The target was a subunit of the KEOPS complex from a Candidatus Bathyarchaeota archaeon, and the sequence used may represent just one domain of the protein.

Target sequence: MIYSPVKAIFKIIYSNIEVAKLVFDSIQPDNTNLPPYIEVQSTIRNNVLMFKIKSWKKLGSLFYAIDDLLQCISSIEKVKAITNDLNS

The binder was a miniprotein of 92 residues.

Starting sequence: EITINYTLTITVELATEDTDRTVTIKVDGGKIRITPKASNPSAKKYLKKIGKELAKIVIKHLARAVADDEDEDEEEVEEKIKKNVKYTFTDN

Computed backbone of the complex, before any changes:
Amino acid sequence: MIYSPVKAIFKIIYSNIEVAKLVFDSIQPDNTNLPPYIEVQSTIRNNVLMFKIKSWKKLGSLFYAIDDLLQCISSIEKVKAITNDLNS
Amino acid sequence: EITINYTLTITVELATEDTDRTVTIKVDGGKIRITPKASNPSAKKYLKKIGKELAKIVIKHLARAVADDEDEDEEEVEEKIKKNVKYTFTDN
Repeated sequence: MIYSPVKAIFKIIYSNIEVAKLVFDSIQPDNTNLPPYIEVQSTIRNNVLMFKIKSWKKLGSLFYAIDDLLQCISSIEKVKAITNDLNS
Repeated sequence: EITINYTLTITVELATEDTDRTVTIKVDGGKIRITPKASNPSAKKYLKKIGKELAKIVIKHLARAVADDEDEDEEEVEEKIKKNVKYTFTDN
């Protein structure tokens, strides 16, 4: 039984506060498909976005959650970039 | 041209109440720096291995984002990013 989780802290400093807010709003816990042994907490302050991921399983499970979060972030940023291109 | 410019820092802590064994990845522009930190030398070797695994994940996602933005081959972009990865071992 594992009682000491491994943890990852993401700190993302965006050059554009609008992008930071978009990512923060889009990456709420309800918007991610996470196993019960994974906990994600998020905060935002201006252009600085922080995520804290905890895993009560092996380190590989933490890396899987990191991979998933980064994929979600990339997808959100891609949608924003496409919208900007259409408006140009 | 649209340029996405951000700094990403990921710090992995191997214990919830103990921060003396961490791996930090910092992405700044096209540069990736990986810094394993440990209070003892044997932990540094383990953290270096962990850092390499974490780097694979970060490089994959960064390469995908750049390739999509530039309409380039993801594998070619990944190899370019790998050339700019630096490993820095820092004692506490």

The site combined a target strand, running from Val6 to Tyr14, with an adjacent helical surface bearing Leu59, Phe63, Ile66, Asp67 and Leu70. The binder's first strand paired with the target strand through backbone hydrogen bonds, while its first helix lay across the helical surface. All structures here were computed, so every effect on binding should be read as a prediction and not a measurement. Each mutant was made from the baseline, the best design up to that point, and compared with it.

The first mutant changed binder isoleucine 10 to glutamate and arginine 64 to lysine. The isoleucine had rested against target Phe10, and the arginine had only grazed target Gln71. Predicted affinity turned out much lower. The mutant could not be placed reliably on the target, so its contacts were unknown. A carboxylate is costly to bury beside an aromatic ring, which made the glutamate the likelier cause.

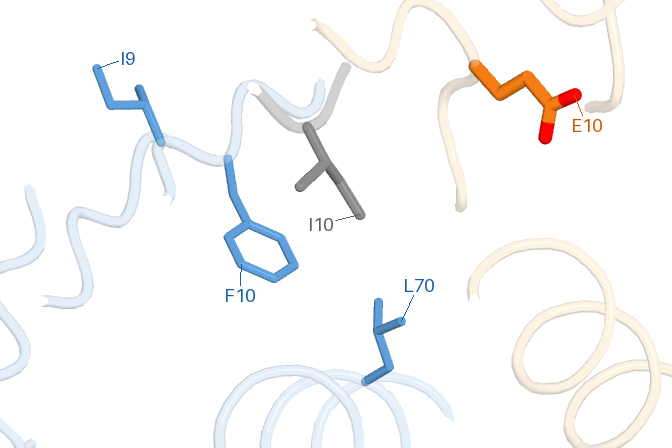
Binder isoleucine 10 to glutamate, laid onto the earlier pose beside target Ile9, Phe10 and Leu70, with the old side chain gray, the new one orange and target residues blue. Each close-up shows one of several predicted models, with close polar atoms joined by dashes; the text follows the consensus of the predictions, so the two can differ.

The next mutant changed threonine 11 to isoleucine, leucine 14 to proline and glutamate 53 to asparagine. These residues had, respectively, paired with the backbone of target Ile9, touched target Leu59 and leaned on target Phe63. Bearing these edits, the binder was predicted to hold the target far less strongly. No dependable complex emerged. Proline may have distorted the loop leaving the strand, although the three effects could not be separated.

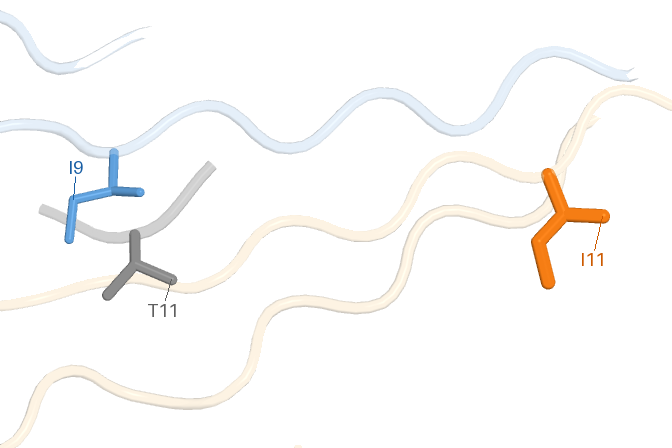
Binder threonine 11 to isoleucine, laid onto the earlier pose next to target Ile9.

Valine 12 to aspartate was then combined with histidine 61 to methionine. The valine had lain lightly against target residues including Leu59, Leu62 and Ile66. The histidine had hydrogen-bonded to target Asp67 and nestled against it, Leu70 and Gln71. The computed effect on binding was strongly unfavorable, and the binder's position was uncertain. Aspartate probably brought charge into an oily region, while methionine could not donate the histidine's hydrogen bonds.

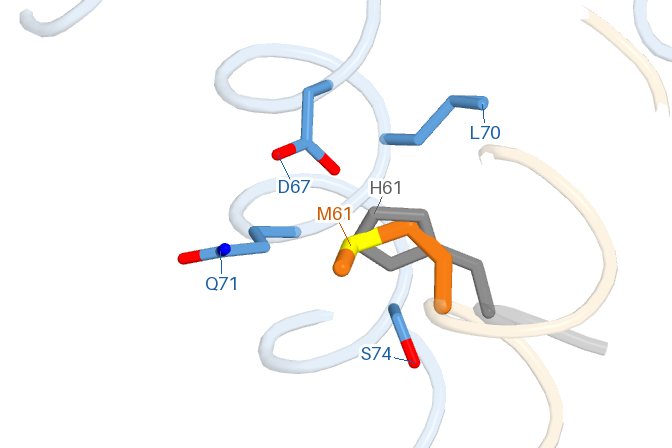
Binder histidine 61 to methionine, with target Asp67, Leu70, Gln71 and Ser74.

Near the binder's amino terminus, isoleucine 2 to tryptophan accompanied isoleucine 4 to histidine. Neither loop residue had touched the target consistently. What this mutant did to predicted binding was essentially nothing. The tryptophan settled on target Ala81 and the histidine brushed target Glu77, while binder Asn5 lost a hydrogen bond to target Ser15 and binder His61 eased away from target Asp67. Small gains and losses may have cancelled, and the starting design remained the baseline.

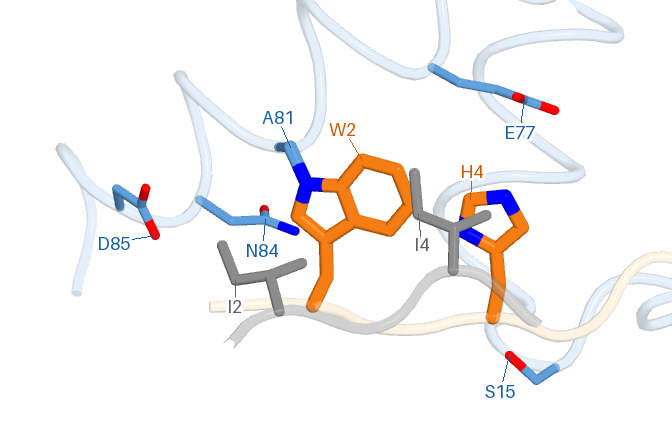
Binder isoleucine 2 to tryptophan and isoleucine 4 to histidine, with target Ser15, Glu77, Ala81, Asn84 and Asp85.

Another mutant changed threonine 11 to phenylalanine, leucine 14 to phenylalanine and histidine 61 to lysine. The original residues had met the target at the Ile9 backbone, at Leu59 and around Asp67, respectively. The model expected binding to fall steeply and offered no trustworthy arrangement of the two chains. Lysine could in principle have paired with the aspartate, but it may have fitted less well than the compact histidine ring, or the added aromatic bulk may have interfered.

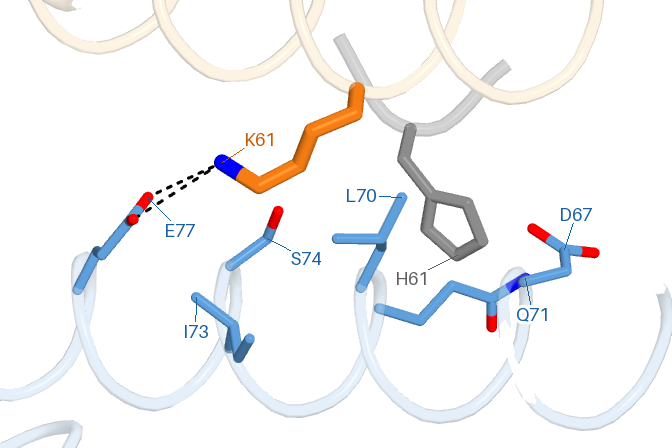
Binder histidine 61 to lysine, with target Asp67, Leu70, Gln71, Ile73, Ser74 and Glu77.

Isoleucine 2 to leucine came next, with isoleucine 10 to alanine and glutamate 53 to proline. Binder Ile2 had lacked a steady partner, whereas Ile10 had touched target Phe10 and Glu53 target Phe63. Relative to the baseline, the edits made a much poorer predicted binder, with no settled position on the target. Alanine removed nonpolar surface, and proline, which lacks an amide hydrogen, probably disrupted the binder's helix.

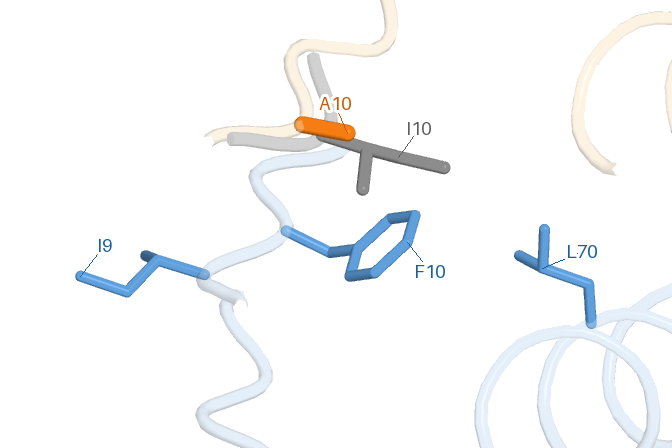
Binder isoleucine 10 to alanine, with target Ile9, Phe10 and Leu70.

Within the binder's strand, threonine 7 to isoleucine was paired with glutamate 13 to aspartate. The threonine had bonded to the backbone of target Ile13. The glutamate had bonded to the backbone of target Lys7, lain along that residue and formed a salt bridge with it. Predicted affinity turned out higher, and this mutant became the baseline. Both backbone links survived, though the salt bridge did not. Binder Leu8 now reached target Phe10, and binder Ile10 reached target Ile66. Isoleucine favors strand geometry and may have helped seat the strand, but neither edit was tested alone.

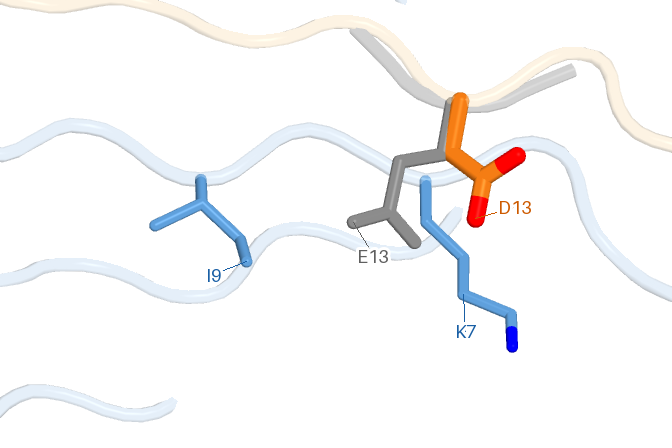
Binder glutamate 13 to aspartate, with target Lys7 and Ile9.

The following mutant changed leucine 8 to isoleucine and threonine 9 to isoleucine. The leucine had touched target Phe10, and the threonine had paired with the backbone of target Lys11. With these edits, the binder was expected to bind about as strongly as before, and the baseline stood. Binder Ile8 contacted both Phe10 and Ile12 of the target, and strand pairing persisted. Farther off, binder Asp68 lost its salt bridge to target Lys78, whose backbone gained a bond from binder Arg64. The strand appeared to tolerate these branched, nonpolar replacements.

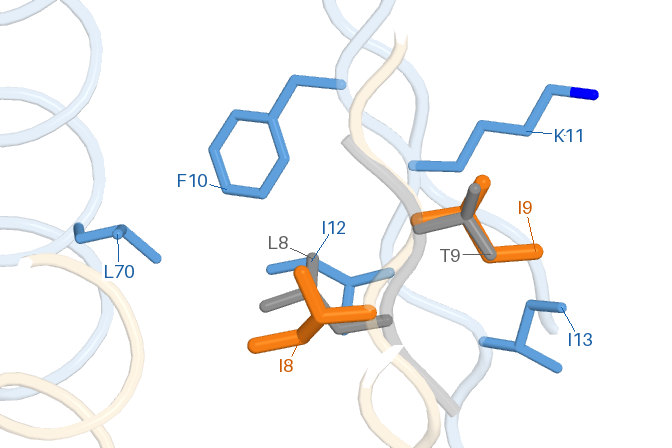
Binder leucine 8 to isoleucine and threonine 9 to isoleucine, with target Phe10, Lys11, Ile12, Ile13 and Leu70.

Aspartate 13 to glutamate was next joined by isoleucine 57 to leucine and alanine 65 to valine. The aspartate had held the backbone of target Lys7, the isoleucine had lain on target Phe63 and Asp67, and the alanine had made no lasting contact. The predicted effect was unfavorable. Binder Leu57 additionally reached target Ile66, and binder Val65 skimmed target Ser74 and Glu77. However, binder Leu8 and Ile10 lost their recently gained contacts, and binder His61 moved its backbone-directed bond from target Asp67 to Leu70. The helix may have shifted at the strand's expense.

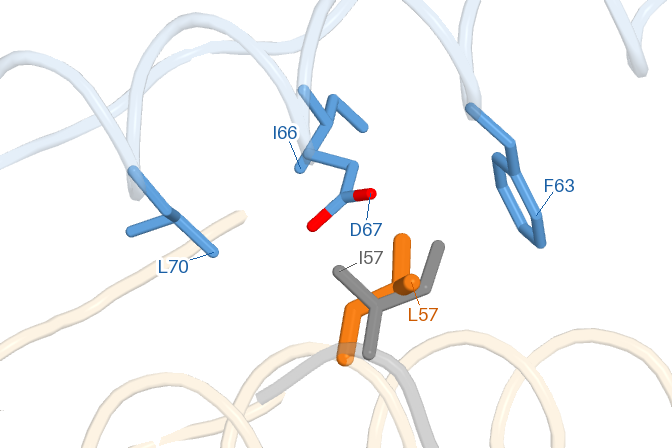
Binder isoleucine 57 to leucine, with target Phe63, Ile66, Asp67 and Leu70.

A further mutant combined isoleucine 10 to glutamate, isoleucine 57 to glutamine and valine 58 to phenylalanine. On the target, the first isoleucine had touched Phe10 and Ile66, the second Phe63 and Asp67, and the valine had just reached Leu70. The edits sharply reduced predicted binding and left the complex poorly defined. Polar groups on a largely nonpolar surface were a plausible cause, as was crowding by the new ring.

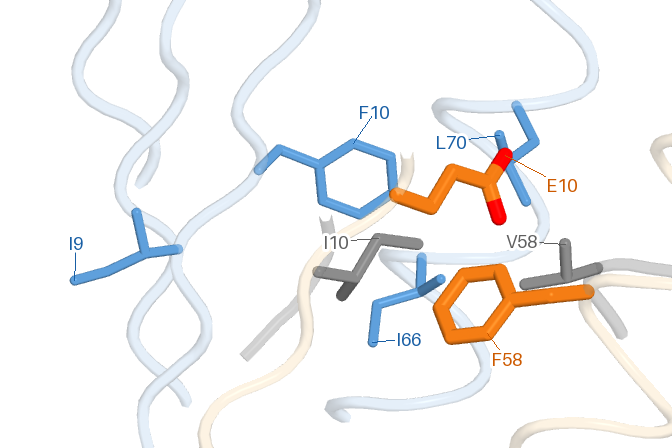
Binder isoleucine 10 to glutamate and valine 58 to phenylalanine, laid onto the earlier pose with target Ile9, Phe10, Ile66 and Leu70.

Threonine 11 to arginine was tried with aspartate 13 to glycine. The original residues had paired with the backbone of target Ile9 and Lys7, respectively. The model expected binding to fall. Both pairings remained, but binder Leu8 slipped off target Phe10. Glycine may have loosened the strand, or arginine may have been unwelcome near target Lys7; the contacts did not settle the matter.

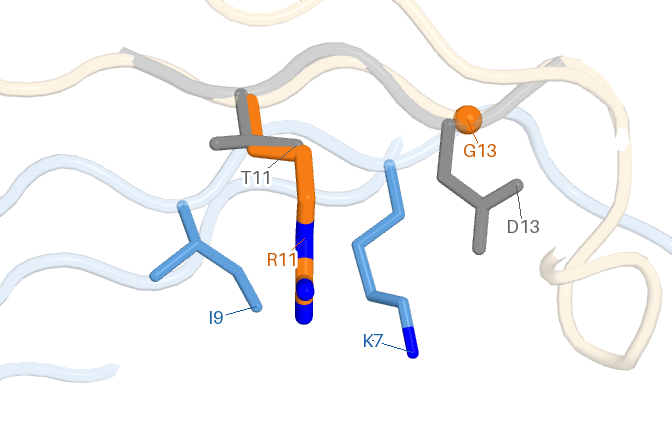
Binder threonine 11 to arginine and aspartate 13 to glycine, with target Lys7 and Ile9.

The next edits were tyrosine 6 to lysine, alanine 15 to threonine and isoleucine 50 to valine. The tyrosine had rested on target Ile12 and Tyr14, the alanine had had no regular partner, and the isoleucine had touched target Leu59 and Phe63. Together they made a better predicted binder, which became the baseline. Binder Lys6 kept the tyrosine's contacts and added a salt bridge to target Glu77. Binder Thr15 stayed clear of the target, Val50 retained only target Leu59, Leu14 gained target Val6, and Leu8 left target Phe10. Lysine plausibly suited its position because its hydrocarbon stem could cover nonpolar surface while its tip reached the acid, though its contribution was not isolated.

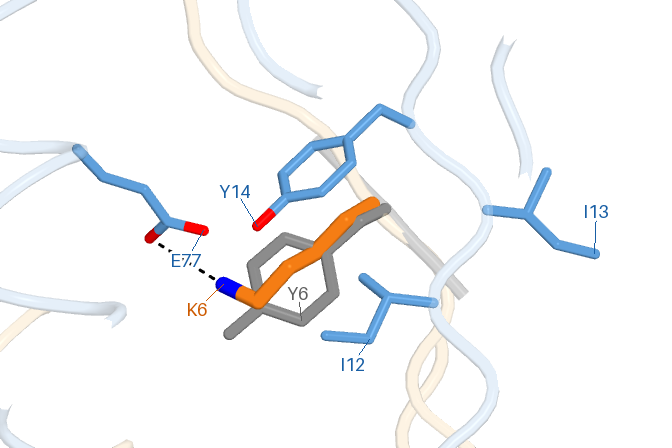
Binder tyrosine 6 to lysine, with target Ile12, Ile13, Tyr14 and Glu77.

Leucine 8 to isoleucine was then paired with leucine 14 to glutamine. Binder Leu8 had touched target Ile12, and binder Leu14 had covered target Val6 and Leu59. Predicted affinity turned out lower. The isoleucine added contact with target Phe10, and the glutamine kept the leucine's neighbors. Since isoleucine 8 had been tolerated earlier, suspicion fell on the polar amide lying against two aliphatic side chains.

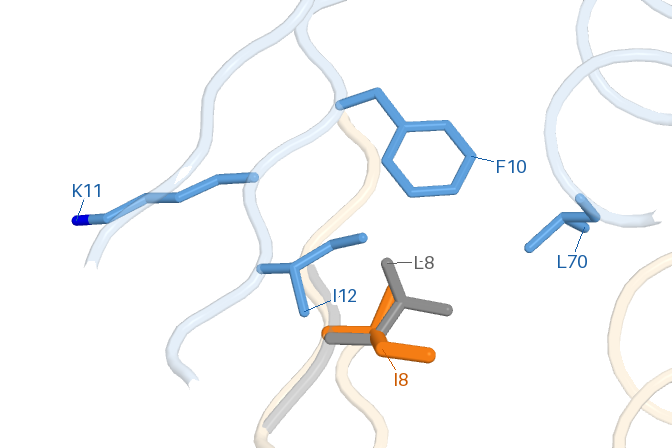
Binder leucine 8 to isoleucine, with target Phe10, Lys11, Ile12 and Leu70.

A related mutant carried leucine 8 to isoleucine and leucine 14 to glutamine along with aspartate 13 to glutamate. The leucines had the contacts just described, and the aspartate had lain against target Lys7 while bonding to its backbone. So edited, the binder was predicted to bind less strongly than the baseline. Binder Ile8 traded target Ile12 for Phe10, Glu13 kept only the backbone bond, and Gln14 left target Leu59 and merely grazed Val6. This again suggested that position 14 was better served by leucine.

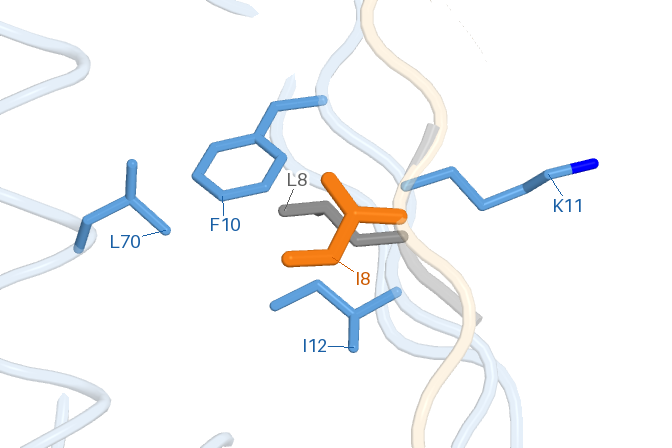
Binder leucine 8 to isoleucine in this mutant, with target Phe10, Lys11, Ile12 and Leu70.

Isoleucine 10 to tyrosine was combined with isoleucine 57 to tyrosine. In this baseline, the former had fitted among target Phe10, Ile66 and Leu70, and the latter had touched target Phe63 and Asp67. The computed effect was severely unfavorable. The tyrosines retained those partners except Leu70, but binder Asn5 lost its hydrogen bonds to target Ser15 and binder Lys6 left target Tyr14. The larger rings may have displaced the binder enough to peel away the start of its strand.

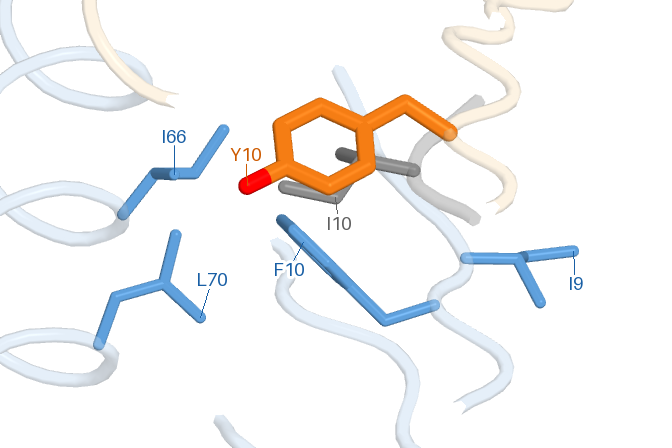
Binder isoleucine 10 to tyrosine, with target Ile9, Phe10, Ile66 and Leu70.

Isoleucine 10 to methionine came with lysine 60 to arginine and aspartate 68 to glutamate. The isoleucine had occupied the same nonpolar cluster, the lysine had formed a salt bridge with target Asp67, and the aspartate had only brushed target Lys78. These chemically conservative edits greatly reduced predicted binding. Binder Arg60 kept the bridge and Glu68 formed one with target Lys78. Yet binder Met10 missed target Leu70, Leu54 left target Ile66, and Asn5 released target Ser15. The added charge pair apparently could not offset a poorer fit.

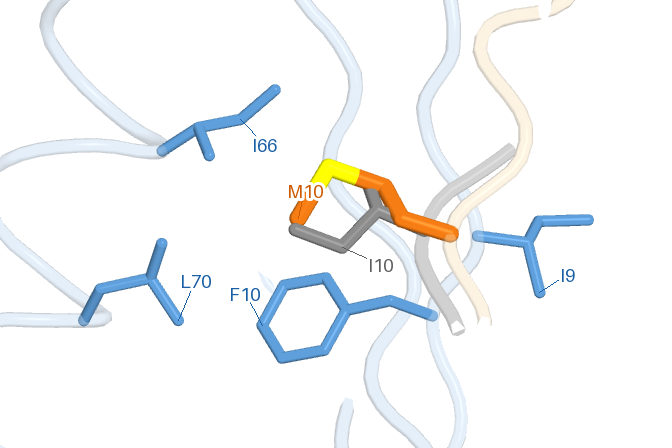
Binder isoleucine 10 to methionine, with target Ile9, Phe10, Ile66 and Leu70.

Another mutant changed asparagine 5 to aspartate, lysine 6 to tyrosine and aspartate 13 to glutamate. The asparagine had bonded to target Ser15, the lysine had touched target Ile12 and Tyr14 while bridging to Glu77, and the aspartate had engaged target Lys7. The model expected binding to weaken. Binder Asp5 preserved the Ser15 bonds and binder Glu13 formed a salt bridge with target Lys7, but binder Tyr6 did not engage target Glu77. The result was consistent with that acid being the more valuable charged partner, without proving it.

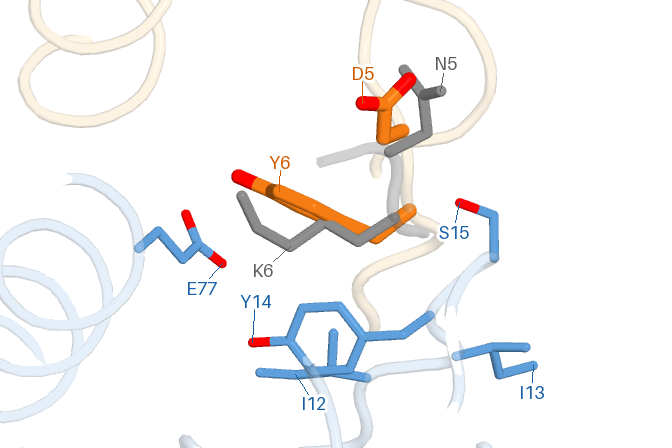
Binder lysine 6 to tyrosine and asparagine 5 to aspartate, with target Ile12, Ile13, Tyr14, Ser15 and Glu77.

Isoleucine 4 to leucine was combined with isoleucine 10 to glycine and lysine 60 to glutamate. On the target, these residues had respectively touched Val19 and Glu77, filled the space among Phe10, Ile66 and Leu70, and bridged to Asp67. Relative to the baseline, the mutant was a poorer predicted binder. Binder Leu4 made no consistent contact, Gly10 only skimmed the target strand, and Glu60 placed a negative charge near target Asp67. Lost packing and repulsion probably both contributed, although the contacts did not explain why the loss was milder than in other mutants at position 10.

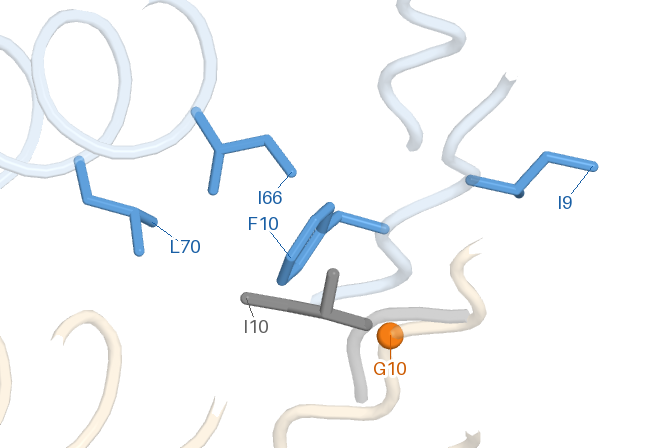
Binder isoleucine 10 to glycine, with target Ile9, Phe10, Ile66 and Leu70.

The best design overall carried threonine 7 to isoleucine, glutamate 13 to aspartate, tyrosine 6 to lysine, alanine 15 to threonine and isoleucine 50 to valine. It was predicted to bind far better than the starting design, and its interface was modeled with confidence.

Final sequence: EITINKILTITVDLTTEDTDRTVTIKVDGGKIRITPKASNPSAKKYLKKVGKELAKIVIKHLARAVADDEDEDEEEVEEKIKKNVKYTFTDN

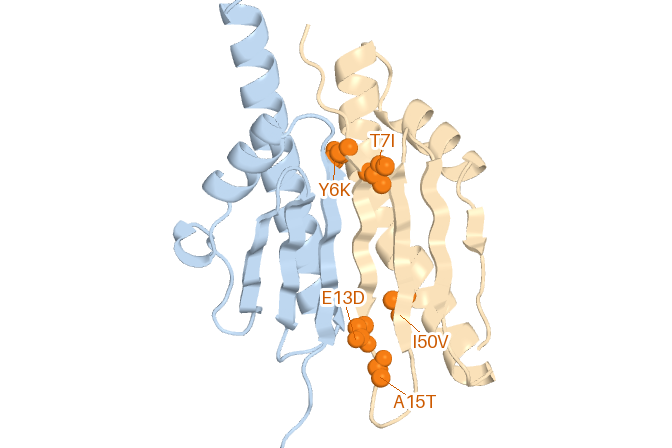
The whole final complex, with the target pale blue, the binder pale orange and the side chains that differ from the start shown as orange spheres.

For this target, the predictions favored continuous backbone pairing, with binder positions 5, 7, 9, 11 and 13 meeting target Ser15, Ile13, Lys11, Ile9 and Lys7. Beside that pairing they favored aliphatic side chains: leucine or isoleucine at binder position 8, leucine at 14 against target Val6 and Leu59, leucine at 54 and isoleucine at 57 over target Phe63, and especially isoleucine at 10 among target Phe10, Ile66 and Leu70. Every mutant that replaced binder Ile10 fared worse, though each also carried other edits.

Around this core, the favored design placed binder Lys6 by target Glu77, binder Lys60 and His61 by target Asp67, and the short binder Asp13 by target Lys7. The predictions argued against charged, polar or oversized groups in the nonpolar center, proline in the binder's helix, an acid facing target Asp67, and peripheral salt bridges gained at the cost of central fit or strand pairing.